Interviewer: The target is rubrerythrin from Anaerofustis, with this sequence: MEFKNSQTVKNLMSSFVGESGVYQRYSYYAKRANKDGFKYIEDIFNETALNELYHAKRFMFLINKELPGEKIMVDQADYPVFYGTTLENLKSAALGEYEEAYEIYPTFANTAREEGFKEVATYFDLISDVEKFHHKRYDTLAQEVERGYFHREGDCDWICLKCGHHHKGPNPPKVCPICDHSEAYFKPICPSGN

The starting design is a 92-residue minibinder: GAGFSEAQEELRFEMLEIFSRGLYRAAVELGDDGDEAIDEIFDRLFELAREMDASASSSDGEERARALVEEMATFVEELLAEQIREHRARNQ

This is the structural model for those sequences.
């Protein structure tokens, strides 16, 4: 099948638009995480946002390689719209990553294989694997926030993200004794409970 | 299925974490100069992940998976250390 007439080129365009939107949403979620007192979660949202920006670039360049300057019509596409508290944002992000990892990108990979675009299919498979990792990370963080992010049942090592101070206990300090940053700047380096 | 053991699944996620962090470092530290490094990191992940999948059911699949994770980590660290140093020198 000719690439310009394929469902695959529409799927690439849809993925470019979708990943660009994910970049924006996760940037908003990062700022909310900082406001809500979760510096580590802010860092994770920013890290993942940049990953999605470069996923989007890869998809666009796969189109541009064959059809530079063309417009690609995408009909029958939908994109999530959500913004809330950090917990709600983590749940929304985990759901979106799950859909990309297990439903959307595997379907697009199969369509690309059926249409004869094996390189494109491999990129959809690879990116779907990356989204499994993103899903798992967001889902874990959502569970931790839901249970009380800054508490563990036993002693946990807590690291200040600003200065590197280690604190051992069920909770981080309310204020870092070295650099005076709040508990918001601590992350646990023990296994998450549950 | 894929034929991954629990240990191999954990190693695959570790490789993906190295990748995700490497892309972030490249984007933040190199700005506009980071595009080529990011492409190289993406391409390297593609190669190593496929190799890990291809060896998943072999008798030494877990040992191969560990070697591939270390190879990804070494690649990312060496690539970024050199390029960040050069970028900072050019922009100072």

Designer: Every structure and binding outcome here is a prediction, and nothing has been measured.

Interviewer: Is binding tighter or looser after changing the binder's F to E at position 42?

Designer: Looser, by prediction. F42, on the binder's second helix, nestles against the target's H55, R58, Y123, L126 and I127. With glutamate, no reliable binding arrangement emerges, probably because a charged group replaces a ring on a largely nonpolar patch. The starting design remains the parent, meaning the best so far.

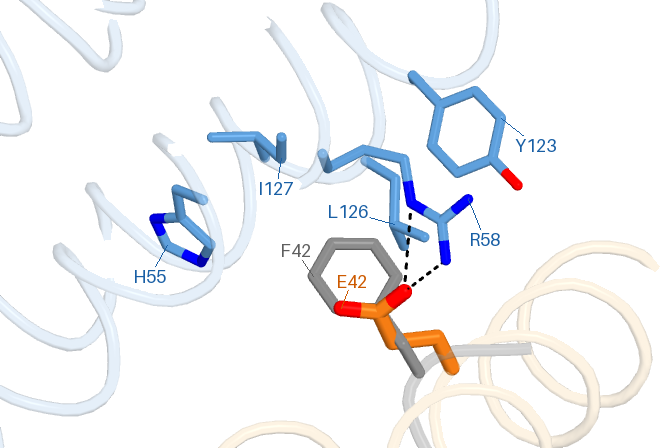
F to E at position 42, with the old side chain gray, the new one orange, and target H55, R58, Y123, L126 and I127 blue. The close-ups each come from a single predicted structure, whose polar contacts are dashed; the discussion ignores those that don't recur across predictions.

Interviewer: Would A to L at position 27 hurt how this binder sticks?

Designer: Yes, it's predicted to hurt, so alanine stays. A27, on the first helix, rests against the target's L50, and the leucine candidate cannot be placed with confidence. There may be room for only a small side chain.

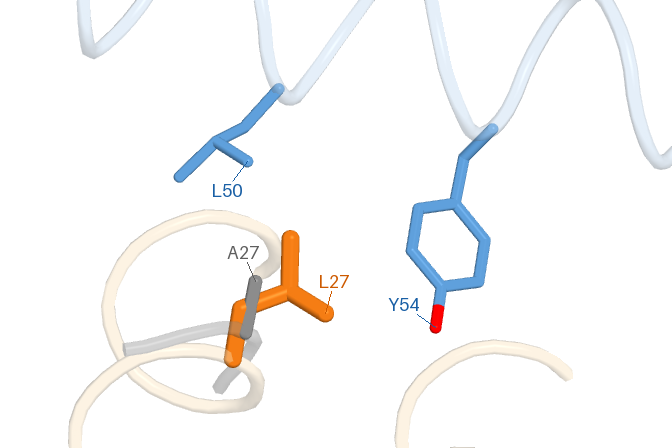
A to L at position 27, with target L50 and Y54.

Interviewer: Does binding get worse or better with E to L at position 17?

Designer: Most likely neither, the predictions say. Both side chains lie against the target's F133 from the first helix. Glutamate's carbon stem may already supply the nonpolar contact that leucine offers, and the parent keeps E17.

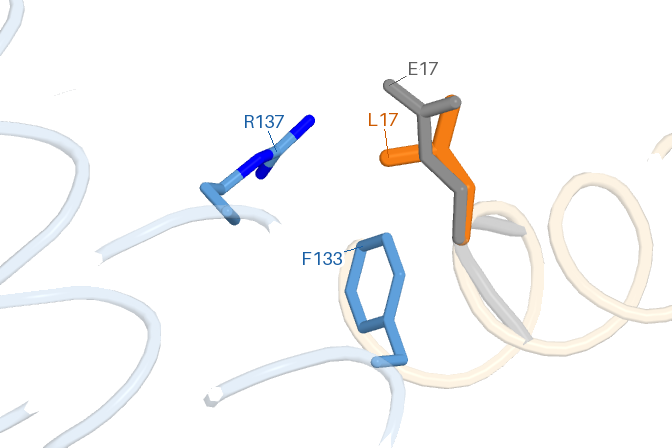
E to L at position 17, with target F133 and R137.

Interviewer: Would I to K at position 38 make a stronger or weaker candidate?

Designer: Far stronger, as modelled, and it becomes the parent. Like isoleucine, this second-helix lysine leans on the target's Y54, but it adds a backbone hydrogen bond to it. The binder's L23 and F42 also gain contact with Y54, and its D39 takes over from D35 in hydrogen bonding to that tyrosine.

F42 loses touch with the target's H55, while the binder's D53 no longer sits near the similarly charged target D129. This suggests that the interface settles more favorably around Y54.

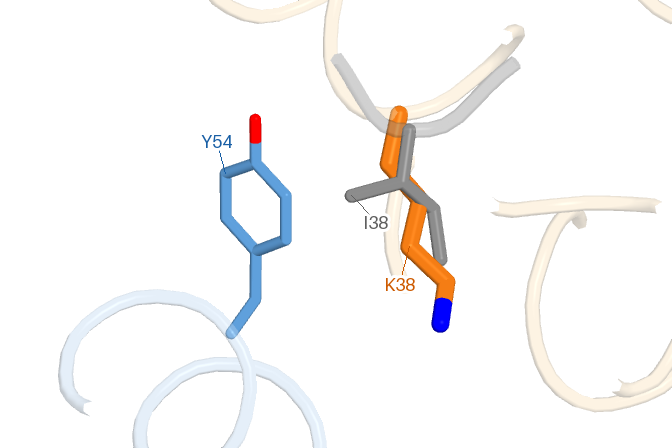
I to K at position 38, with target Y54.

Interviewer: Does L to Y at position 23 give better affinity than the parent has?

Designer: No, poorer predicted affinity, so leucine stays. Either residue reaches the target's N51 and Y54 from the first helix. With tyrosine, however, Y54 loses its backbone hydrogen bond with the binder's K38 and its contact with the binder's F42. The larger ring may disturb that cluster.

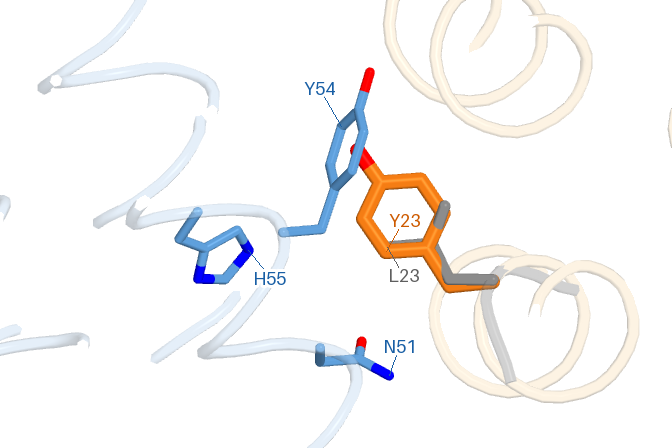
L to Y at position 23, with target N51, Y54 and H55.

Interviewer: Tighter or looser after L to I at position 45?

Designer: Much looser in the prediction, and the parent stands. L45, on the second helix, sits against the target's L126, which isoleucine only grazes. The binder's K38 also loses its backbone bond to target Y54. Isoleucine is just as large but branches nearer the backbone, so shape seems to matter here.

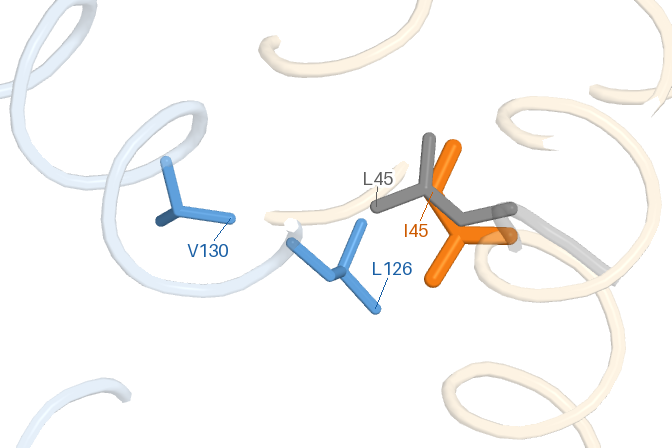
L to I at position 45, with target L126 and V130.

Interviewer: Would S to Y at position 20 hurt binding?

Designer: Yes, it's predicted to hurt badly, so serine stays. S20, on the first helix, hydrogen bonds to the target's E47 and N51. Tyrosine presses against target N51, F133 and H134 but makes none of those bonds. A bulky ring appears ill suited to this small polar site.

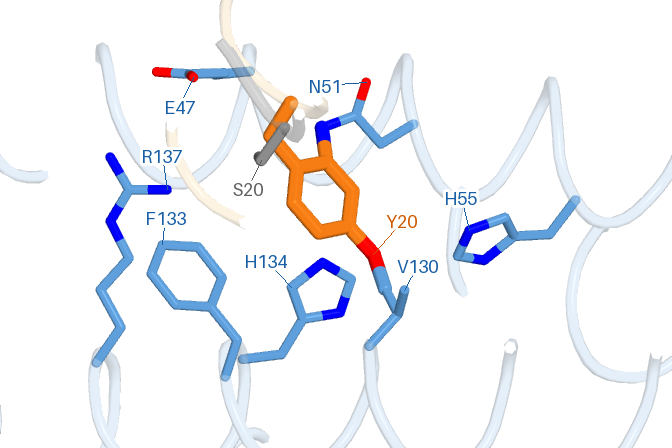
S to Y at position 20, with target residues including E47, N51, F133 and H134.

Interviewer: Is binding worse or better with R to Y at position 21?

Designer: Better, according to the prediction, and Y21 is carried forward. This first-helix position gives up a salt bridge to the target's E47, which tyrosine hardly reaches, so its own contacts don't explain the gain. The benefit may be indirect, since the neighboring binder residue S20 gains a hydrogen bond to target R137.

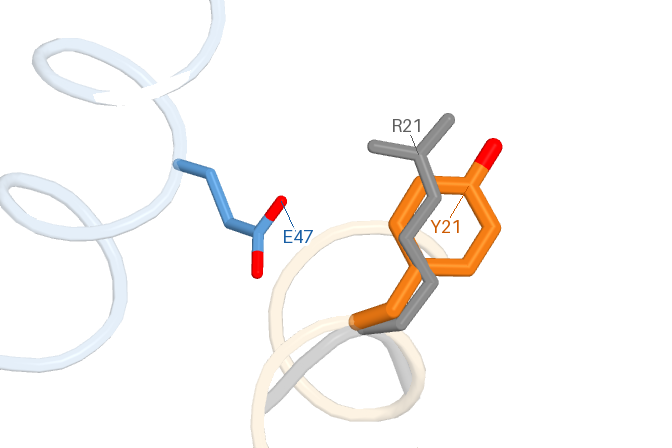
R to Y at position 21, with target E47.

Interviewer: Is the candidate with R to K at position 12 stronger or weaker?

Designer: Neither; its computed binding seems equivalent. Both residues form a salt bridge from the first helix to the target's D129, suggesting that either positive group serves. Lysine also rests against D129, while the binder's D53 comes near that like charge again. The parent keeps R12.

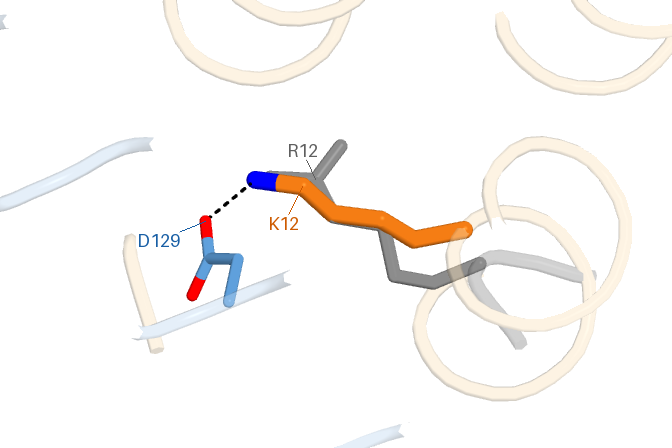
R to K at position 12, with target D129.

Interviewer: Does S to R at position 20 improve on the parent's affinity?

Designer: No, the expected affinity is far poorer, and serine remains. Arginine makes a salt bridge to the target's E47 and hydrogen bonds to its N51 and H134, but puts a positive charge beside target R137, formerly serine's bonding partner. The binder's F13, L16 and L23 also lose contacts. Repulsion and crowding plausibly outweigh the new bonds.

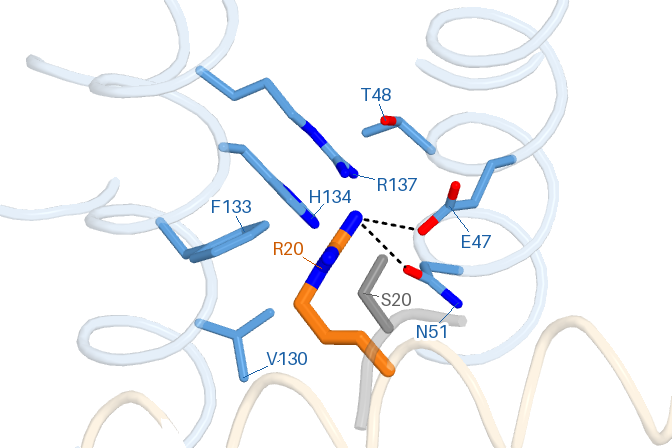
S to R at position 20, with target residues including E47, N51, H134 and R137.

Interviewer: Would Y to R at position 24 hurt the binder's hold?

Designer: Yes, it's predicted to hurt greatly, so the parent is unchanged. Y24, on the first helix, lies across the target's E47 and L50. Arginine could in principle pair with that glutamate, yet no dependable complex is predicted. Losing the ring's packing may contribute, but the cause is uncertain.

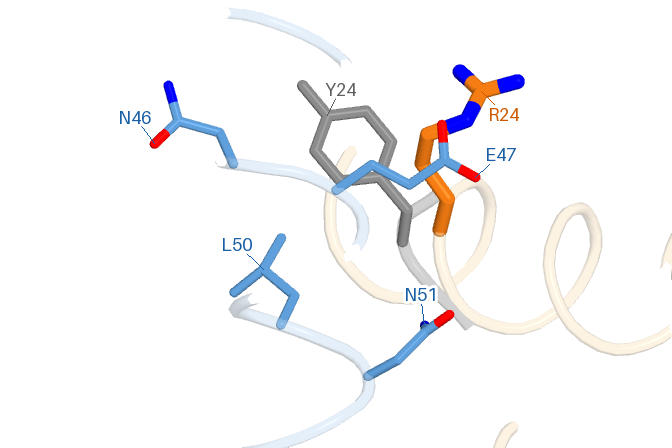
Y to R at position 24, with target N46, E47, L50 and N51.

Interviewer: Does binding get worse or better with Y to W at position 21?

Designer: Much worse, going by the prediction, so Y21 stays. Tyrosine only brushes the target's E47, whereas tryptophan makes a backbone hydrogen bond to it. The larger ring may be harder to accommodate, but the contacts don't account for the drop.

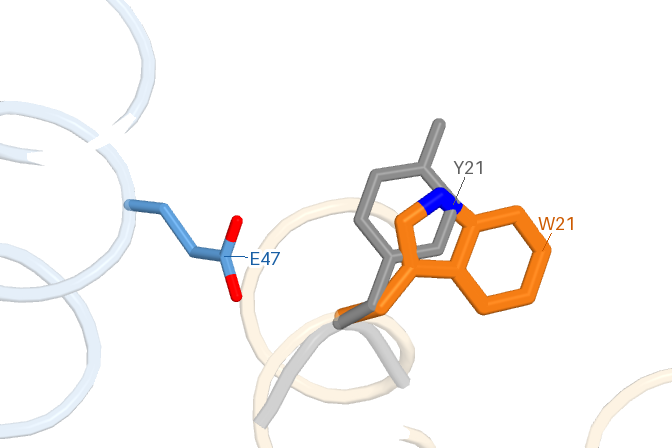
Y to W at position 21, with target E47.

Interviewer: Would Y to I at position 24 make a stronger or weaker candidate?

Designer: Far weaker, it seems from the modelling, and the mutation is dropped. Where tyrosine covers the target's E47 and L50, isoleucine leaves the binder without a convincing placement. Being nonpolar is apparently insufficient, and a short, branched side chain may lack the reach.

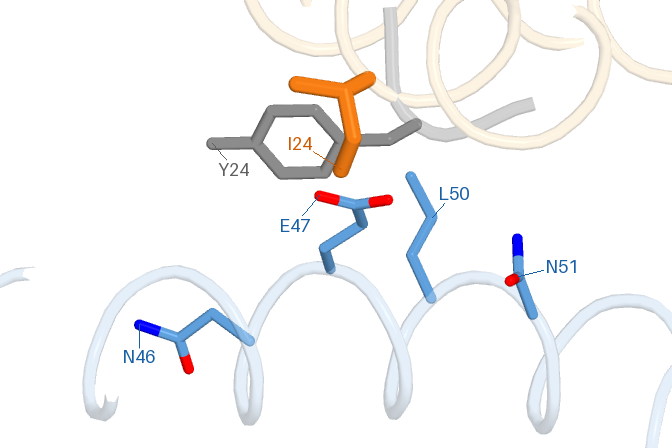
Y to I at position 24, with target N46, E47, L50 and N51.

Interviewer: Does D to N at position 39 give better affinity than the parent has?

Designer: No, predicted affinity is about equal, and D39 stays. This second-helix aspartate hydrogen bonds to the target's Y54 and forms a salt bridge with its R58. Asparagine hydrogen bonds to both, so the charge looks dispensable when a similarly shaped polar group keeps those partners.

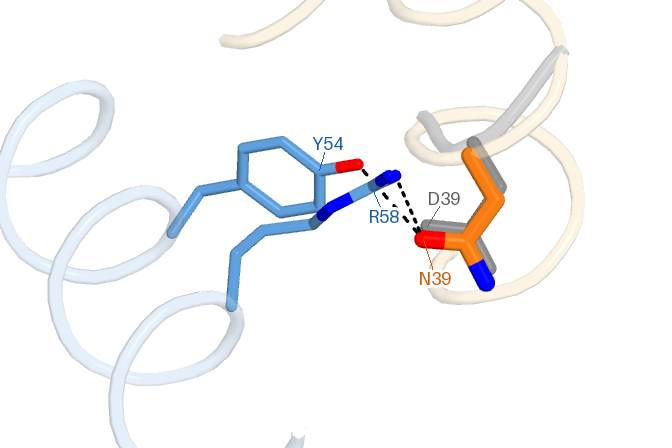
D to N at position 39, with target Y54 and R58.

Interviewer: Tighter or looser after D to M at position 39?

Designer: Far looser, as computed, so aspartate is kept. No trustworthy bound structure emerges. Methionine is longer and largely nonpolar, and it probably cannot replace the polar links to the target's Y54 and R58 that both aspartate and asparagine provide.

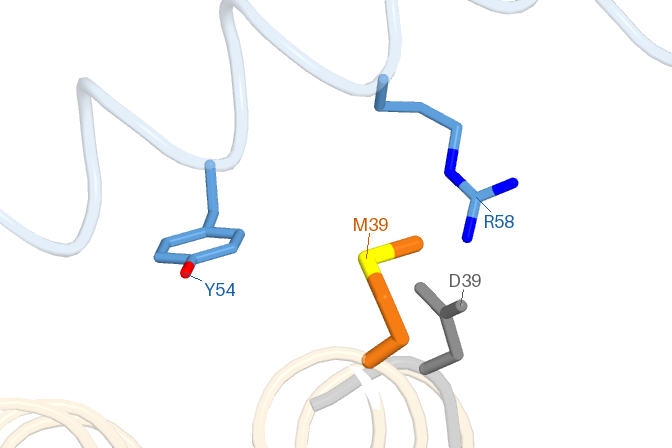
D to M at position 39, with target Y54 and R58.

Interviewer: Would F to Y at position 19 hurt how the binder sticks?

Designer: No, it's actually predicted to help, and this candidate becomes the parent. The first-helix ring keeps its contact with the target's V130 and gains a hydrogen bond to its H55. Tyrosine adds only a hydroxyl, which seems to reach a polar partner without sacrificing packing.

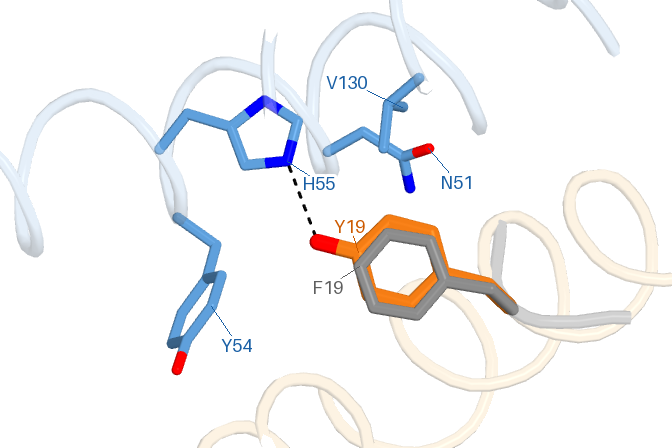
F to Y at position 19, with target N51, Y54, H55 and V130.

Interviewer: Is binding worse or better with Y to K at position 24?

Designer: Most likely neither, on the predictions, and Y24 stays. In this parent tyrosine touches the target's N46, E47 and L50, while lysine touches only E47. A ring therefore isn't essential, and a long flexible chain may substitute. The contacts don't explain why arginine fares so differently, though that mutation is made on a parent without Y19.

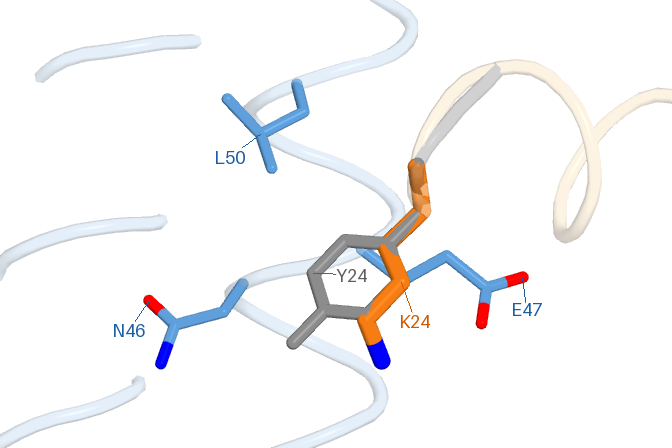
Y to K at position 24, with target N46, E47 and L50.

Interviewer: Does F to Y at position 13 make a stronger or weaker candidate?

Designer: Neither; the two look equivalent as modelled, so F13 stays. Both rings extend from the first helix onto the target's K132, F133 and K136. Here the added hydroxyl finds no bonding partner on the target, which may be why it brings no benefit.

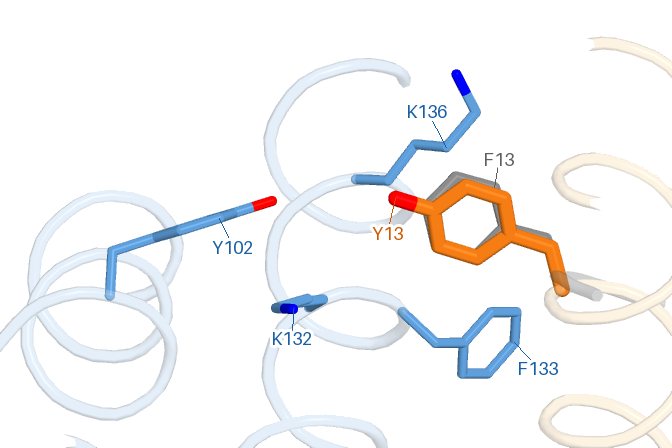
F to Y at position 13, with target Y102, K132, F133 and K136.

Interviewer: Which candidate is best overall?

Designer: The one combining I to K at position 38, R to Y at position 21 and F to Y at position 19. It is predicted to bind far better than the starting design, with a confidently modelled interface.

Its sequence is: GAGFSEAQEELRFEMLEIYSYGLYRAAVELGDDGDEAKDEIFDRLFELAREMDASASSSDGEERARALVEEMATFVEELLAEQIREHRARNQ

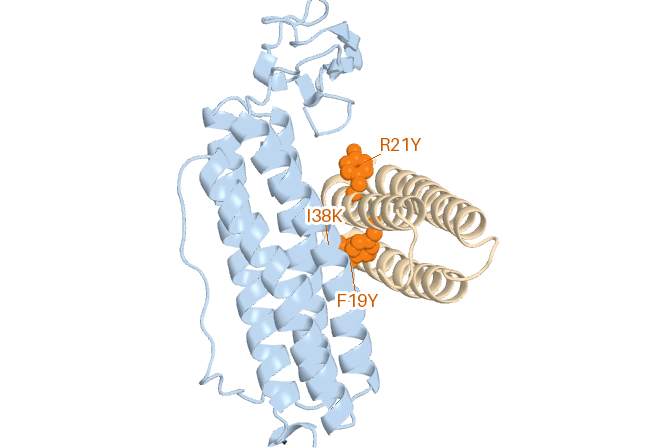
The final complex, with the target pale blue, the binder pale orange, and side chains that differ from the start as orange spheres.

Interviewer: What does this target want from a binder?

Designer: The predictions favor well-fitted nonpolar side chains. The binder's F42, L45 and F46 gather around the target's L126, with leucine preferred to isoleucine at 45. The binder's F13 and L16 cover the surface around target F133, while its L23 and K38 lie against target Y54.

They also favor well-placed polar groups on the binder: a small serine at 20 for target E47, N51 and R137, tyrosine at 19 for target H55, aspartate or asparagine at 39 for target Y54 and R58, and a positive residue at 12 for target D129. Tyrosine is preferred at 21, and tyrosine or lysine serves at 24.

They disfavor extra bulk at binder positions 20, 23 and 27, tryptophan at 21, arginine or isoleucine at 24, methionine at 39 and glutamate at 42. A side chain that makes new contacts can still lower predicted affinity, so the contacts its neighbors keep or lose deserve equal attention.